Interviewer: The target is a helix-turn-helix transcriptional regulator from Vibrionaceae, possibly just one domain of it.

Its sequence is: MMNTVGKKIEKLRNNAKLTKEALAKKIRVSPGAISKWELEISKPKAESAQKLAEYFKVTLSSLMTDGSNLKTQPQMVSIPYFKYISAAAGSG

The starting design, a 64-residue minibinder, is: SIRAMLKRTRRAAKARTPAEIRAARKFVKDFLGDDDDDARKARTDKDVLNVLKKYLRKVEKVAN

Structure prediction before any mutation:
């Protein structure tokens, strides 16, 4: 089963514990927009897709490419990768 | 729900009177306004009804 844009939006919204109305207000889209996307009636256009990607901190391509898994946007944080050396050795 | 959306879209697409057309314009604005160029550009009553008929086909496809 393909992981559609609509399914990804629903998953992101539910994980954030937002109603459709609350999400629409937060990203400033029309009141029915979330519903039509999640019902797979239409896909968000470029401007709306960008708003979703920025709000949920996912890459635009991973959101909009059917069948892809969501990928988080890179963050400018200090990650001491030396603490993760043993985890990398156990990759699988 | 998809069934509620189908009912609402069908009602809007049947608009004939001035009051019904006003309600149909609101429906288009509320559900299509940000992401559909045809909806954003719709000026005449005929434009609004054509946008709704197109949207209705999409809703019916998902509902069935």

Where is the site?

Designer: It centres on the target's stretch from Val29 to Ser48, where a helix carrying Lys36, Trp37 and Leu39 lies between a loop with Ser30 and another with Ile41 and Lys45. All structures and effects here are computed predictions, not measurements. Each step is compared with the reference, the best design so far.

Interviewer: What's the verdict on Ile2Val?

Designer: Unfavourable, with weaker predicted binding. Ile2, in the binder's first helix, rests against the target's Leu39 and Ile41. Valine is one carbon smaller and may cover them less well, though the variant has no reliable pose to confirm that.

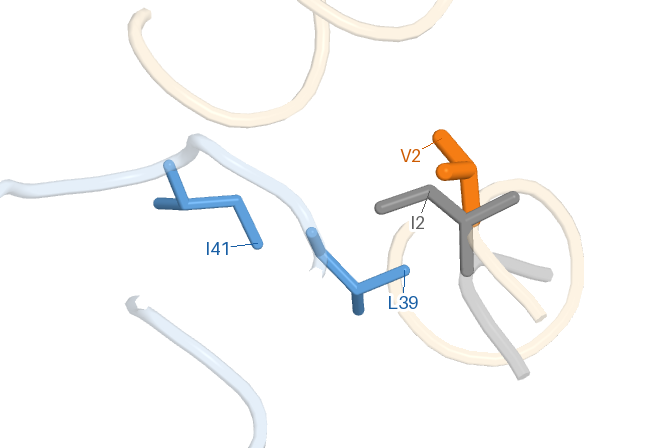
Ile2Val is shown by target Leu39 and Ile41, with the old side chain gray, the new one orange and target residues blue. Throughout, dashed lines are the polar contacts of just the one model drawn; the text follows the consensus of the predictions, so the two can differ.

Interviewer: Where does Tyr55Val land relative to the reference?

Designer: Below it in the predictions. Tyr55, in the fourth helix, lies against the target's Ile41. Valine may reach too little of the target, but its placement is uncertain.

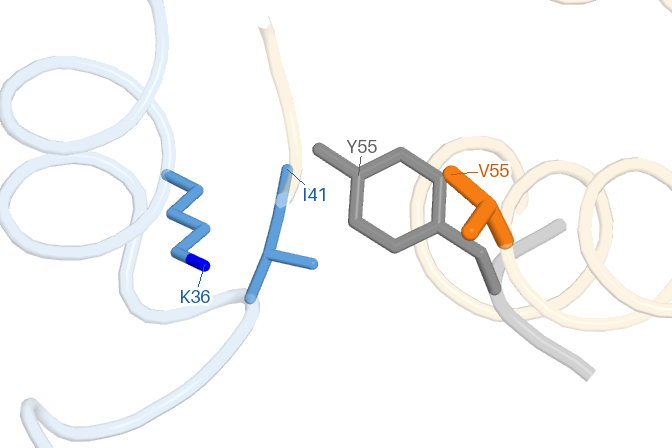
Tyr55Val is shown with target Lys36 and Ile41.

Interviewer: Does Met5Ser bind more tightly than the reference?

Designer: No, far less tightly, as modelled. Met5, in the first helix, also touches the target's Ile41. No dependable pose emerges, but a short, polar serine probably gives up that hydrophobic contact.

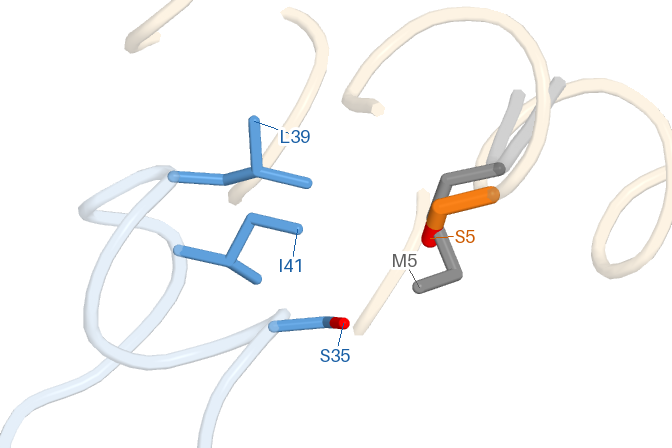
Met5Ser is overlaid on the earlier pose, by target Ser35, Leu39 and Ile41.

Interviewer: Is Asp35Leu bad news for binding?

Designer: Yes, predicted binding suffers badly. This loop aspartate forms a salt bridge with the target's Lys36 and hydrogen bonds to its Trp37 and, through backbone, Lys45. Leucine offers neither charge nor side-chain hydrogen bonds, which may be why the variant finds no convincing pose.

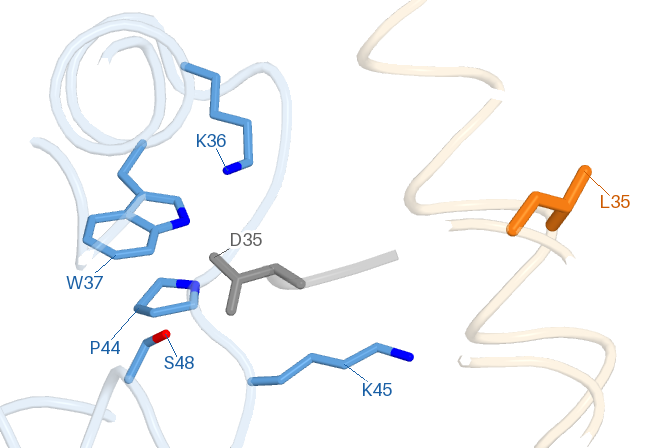
Asp35Leu is overlaid on the earlier pose, by target Lys36, Trp37 and Lys45.

Interviewer: What's the verdict on Phe31Tyr?

Designer: Favourable: predicted binding improves, and this becomes the reference. Either residue, in the second helix, sits against the target's Gly32 and has a backbone hydrogen bond with its Lys36. The contacts don't explain why the added hydroxyl helps.

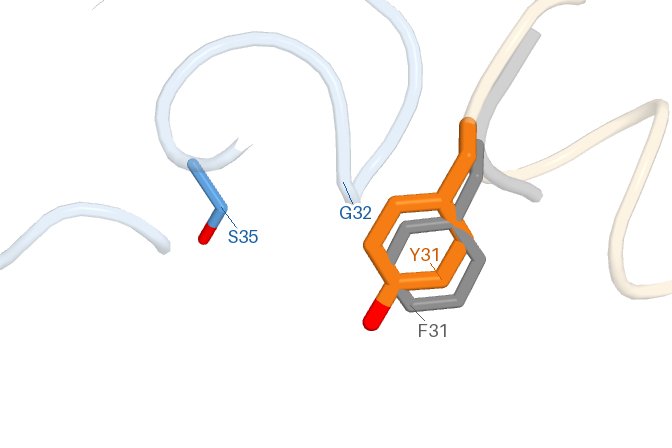
Phe31Tyr is shown with target Gly32 and Ser35.

Interviewer: Where does Tyr31Trp land?

Designer: Far below the new reference, by prediction. Tryptophan still touches the target's Gly32 but loses the hydrogen bond with Lys36. Its double ring may be too bulky to settle against that helix.

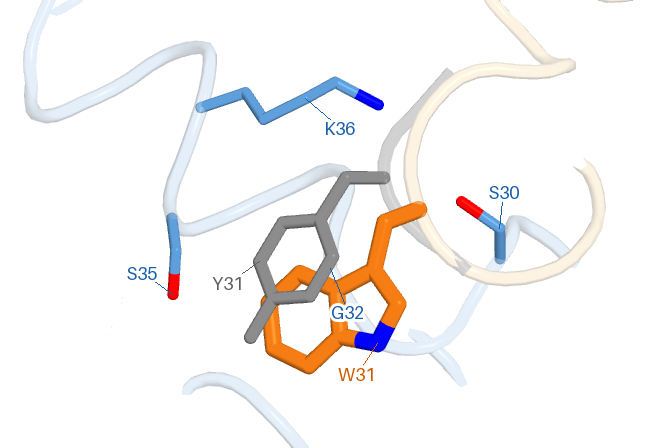
Tyr31Trp is shown with target Gly32 and Lys36.

Interviewer: Does Lys58Arg tighten binding?

Designer: No, it is predicted to loosen it. Lys58, in the fourth helix, only grazes the target's Ile41, whereas arginine lies against it. The added contact leaves the decline unexplained.

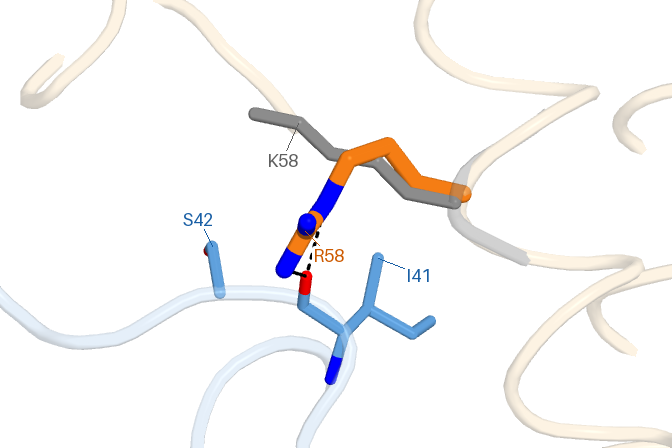
Lys58Arg is shown with target Ile41 and Ser42.

Interviewer: Is Ser1Asp bad news?

Designer: Yes, computed binding suffers. Both residues, at the binder's tip, merely brush the target's Leu39, so the contacts offer no clear cause.

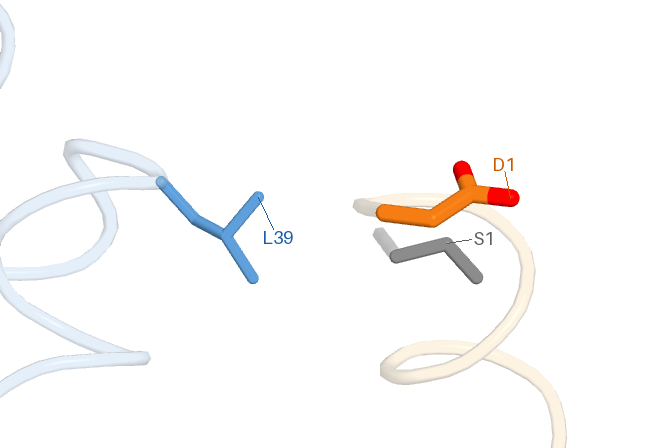
Ser1Asp is shown with target Leu39.

Interviewer: And the verdict on Ile2Asn?

Designer: Unfavourable, with far weaker predicted binding and no trustworthy pose. Asparagine puts a polar amide where isoleucine meets the target's Leu39 and Ile41. Alongside valine's milder loss, this suggests that size matters here and hydrophobicity matters more.

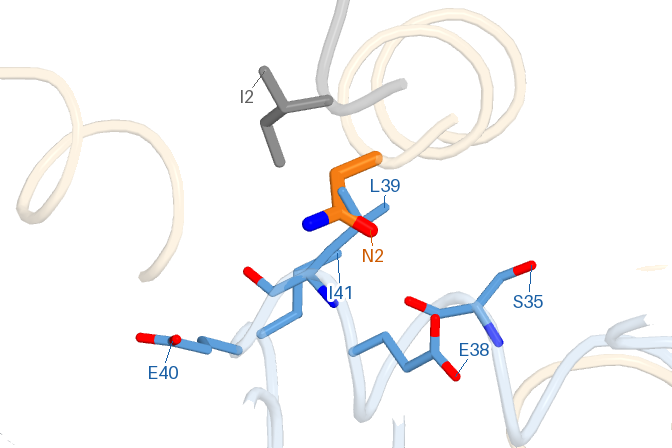
Ile2Asn is overlaid on the earlier pose, by target Leu39 and Ile41.

Interviewer: Where does Asp34Glu land?

Designer: Far below the reference, as computed. Asp34, in the binder's loop, hydrogen bonds to the backbone of the target's Ser30. Glutamate keeps the charge but adds a carbon, perhaps spoiling that geometry; the pose is too uncertain to tell.

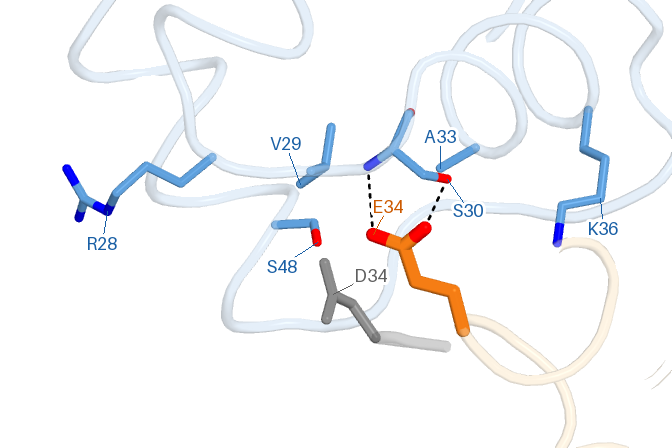
Asp34Glu is shown with target Val29, Ser30 and Ala33.

Interviewer: Does Asp34Ala bind more tightly than the reference?

Designer: No, it is expected to bind far less tightly. Alanine has no carboxylate to offer the target's Ser30 backbone, and no reliable pose results. The position seems to need both aspartate's length and its polar end.

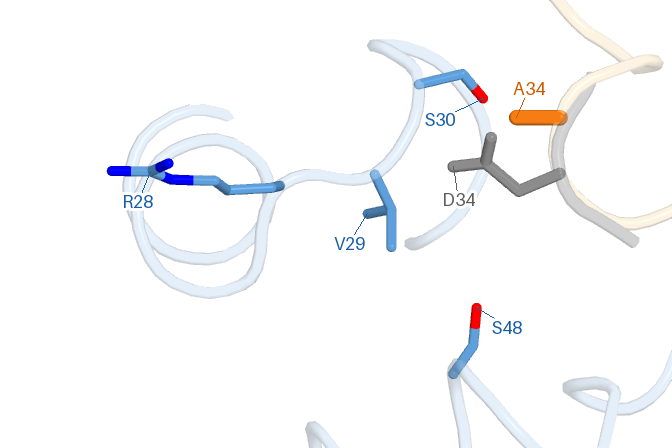
Asp34Ala is shown with target Val29 and Ser30.

Interviewer: Is Gly33Val bad news?

Designer: No, good news: predicted binding rises, making Phe31Tyr + Gly33Val the reference. Like glycine, valine hardly reaches the target's Ser30. It may instead stiffen the binder's loop, where neighbouring Asp34 now also touches the target's Val29 and Ser30 and adds a hydrogen bond to the latter.

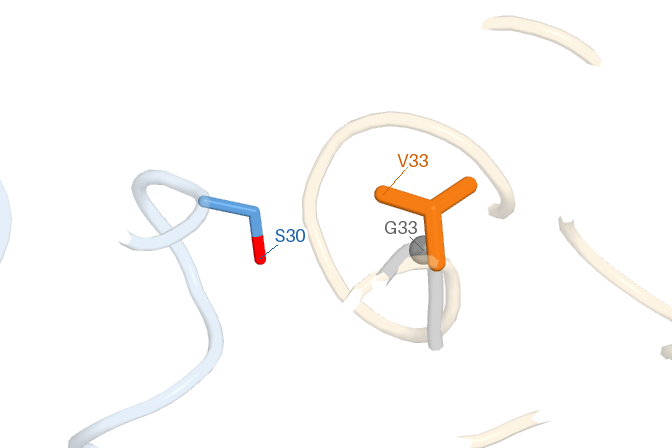
Gly33Val is shown with target Ser30.

Interviewer: What's the verdict on Asp34Glu in this background?

Designer: Unfavourable, though predicted binding falls less than before. Glutamate keeps the bond to the target's Ser30 backbone and reaches its Ala33, Trp37 and Ser48, but loses the other Ser30 contacts. The binder's Tyr31 also loses its hydrogen bond with target Lys36, and binder Arg40 approaches the similarly positive target Lys45. The longer side chain may push the interface out of register.

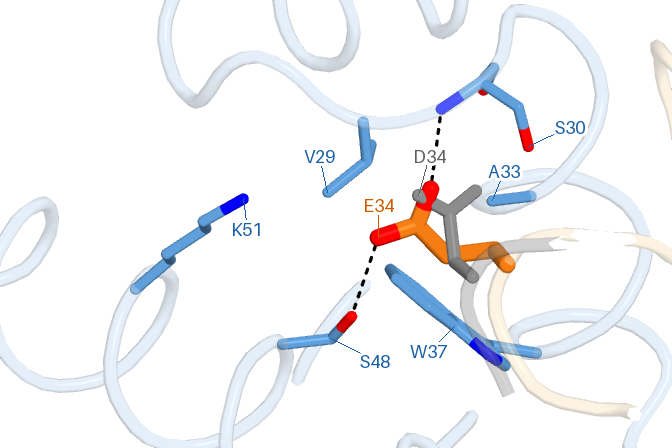
Asp34Glu is shown with target Ser30, Trp37 and Ser48.

Interviewer: Where does Met5Trp land?

Designer: Far below the reference in the predictions. Tryptophan keeps methionine's contacts with the target's Leu39 and Ile41, touches Lys36 and hydrogen bonds to Ser35. Meanwhile the binder's Asp35 leaves target Lys45 for Ser42, so the bulk may disturb the fit elsewhere.

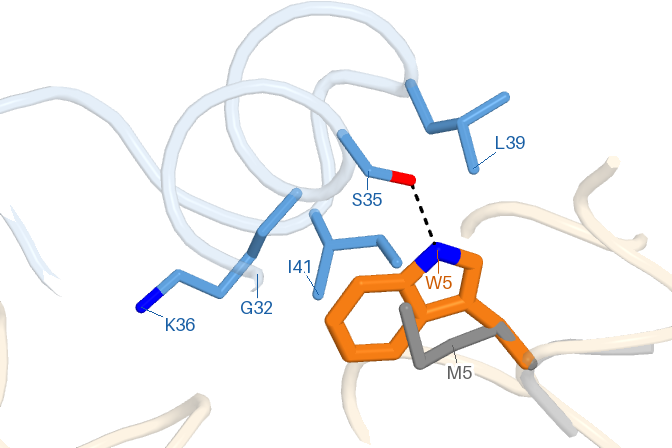
Met5Trp is shown with target Ser35, Lys36, Leu39 and Ile41.

Interviewer: Does Met5Asp bind more tightly than the reference?

Designer: No, far less tightly, as modelled, and without a settled pose. Burying a charge against the target's Leu39 and Ile41 is probably costly. Together, the replacements suggest a need for a flexible hydrophobic side chain of moderate size.

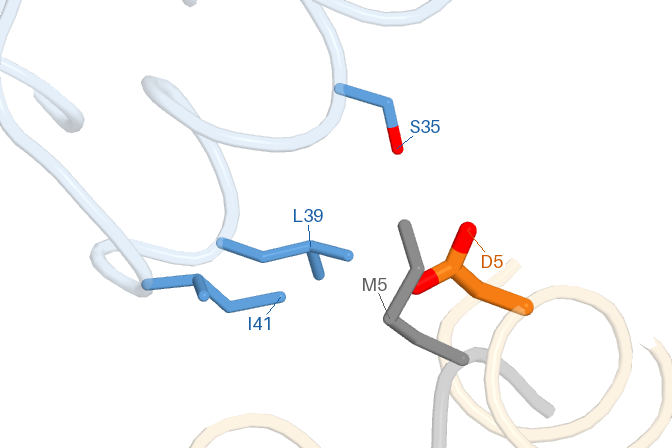
Met5Asp is shown with target Ser35, Leu39 and Ile41.

Interviewer: Is Tyr55Asp bad news?

Designer: No, predicted binding rises, and the substitution joins the reference. Tyrosine by now touches the target's Lys36 and Ile41; aspartate instead forms a salt bridge with Lys36. That lysine loses its bridge to binder Asp35 and its hydrogen bond with Tyr31, but nestles against binder Met5 and Tyr31. The new charge pairing plausibly repays the loss of the ring, as valine could not.

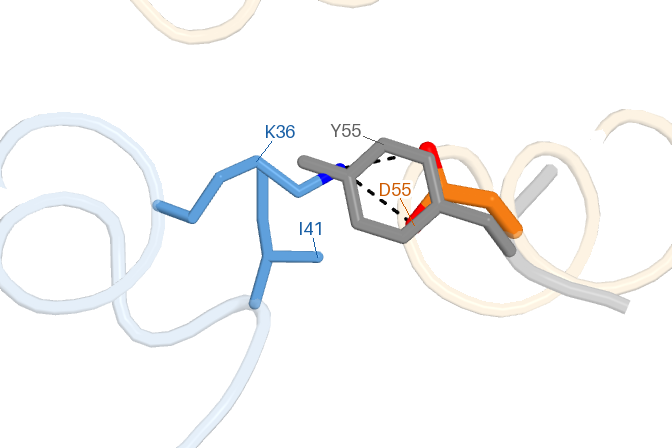
Tyr55Asp is shown with target Lys36 and Ile41.

Interviewer: What's the verdict on Val59Gly?

Designer: Unfavourable, with weaker computed binding. Val59, in the fourth helix, presses on the target's Ile41, which glycine scarcely reaches. Glycine may also destabilise the helix.

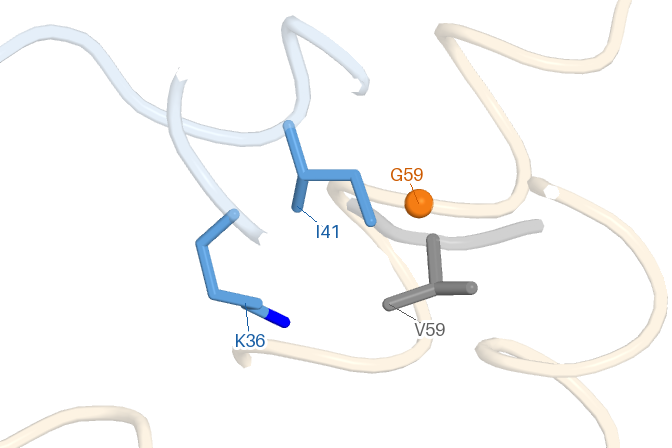
Val59Gly is shown with target Lys36 and Ile41.

Interviewer: Where does Asp30Val land?

Designer: Far below the reference, by prediction. This second-helix position keeps its backbone hydrogen bonds with the target's Ser30 and Gly32, and valine adds contact with Pro31. The contacts don't explain the drop, though a beta-branched side chain may suit the helix poorly.

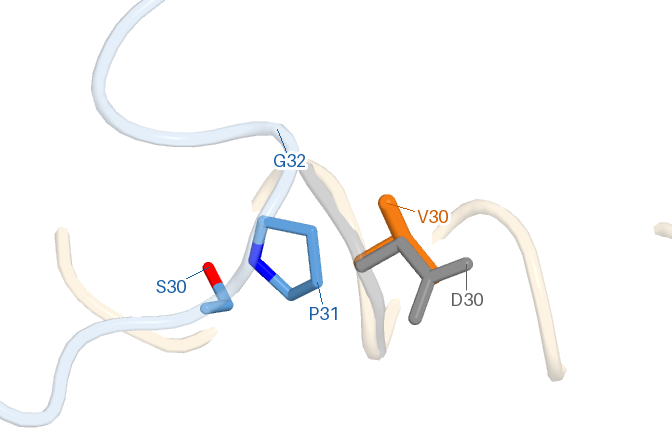
Asp30Val is shown with target Ser30, Pro31 and Gly32.

Interviewer: Which design comes out best overall?

Designer: Phe31Tyr + Gly33Val + Tyr55Asp, which has a confidently modelled interface and is predicted to bind far better than the start.

Its sequence is: SIRAMLKRTRRAAKARTPAEIRAARKFVKDYLVDDDDDARKARTDKDVLNVLKKDLRKVEKVAN

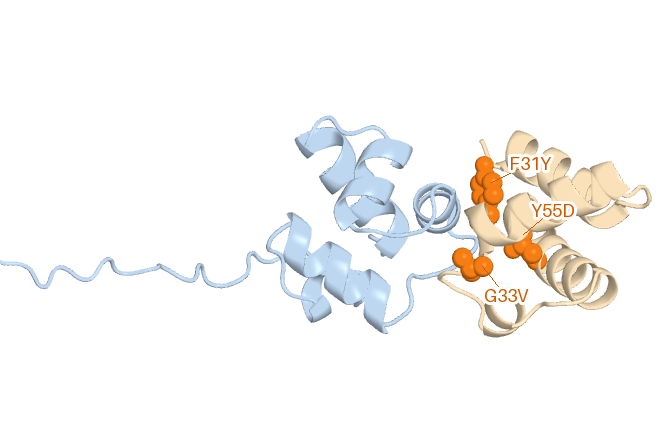
The final complex is shown with the target pale blue, the binder pale orange and side chains that differ from the start as orange spheres.

Interviewer: What does this target want from a binder?

Designer: The predictions favour hydrophobic cover for the target's Leu39 and Ile41, supplied by the binder's Ile2, Met5 and Val59, along with the untested Val62. They favour aspartates facing the polar part of the site: binder Asp34 at target Ser30, Asp35 at target Trp37 and Ser42, and Asp55 at target Lys36. Binder Asp37, also untested, pairs with target Lys45. Near the target's Ser30 and Gly32, they prefer aspartate at binder position 30, tyrosine at 31 and valine at 33.

They disfavour smaller or polar residues at binder positions 2 and 5, glycine at 59, tryptophan at 5 or 31, and swapping the loop aspartates at 34 and 35 for nonpolar residues or, at 34, a longer acid. Aspartate at 1 and arginine at 58 also fare worse. Several variants gain contacts yet lose predicted binding, so matching size and chemistry appears to count for more than touching more of the target.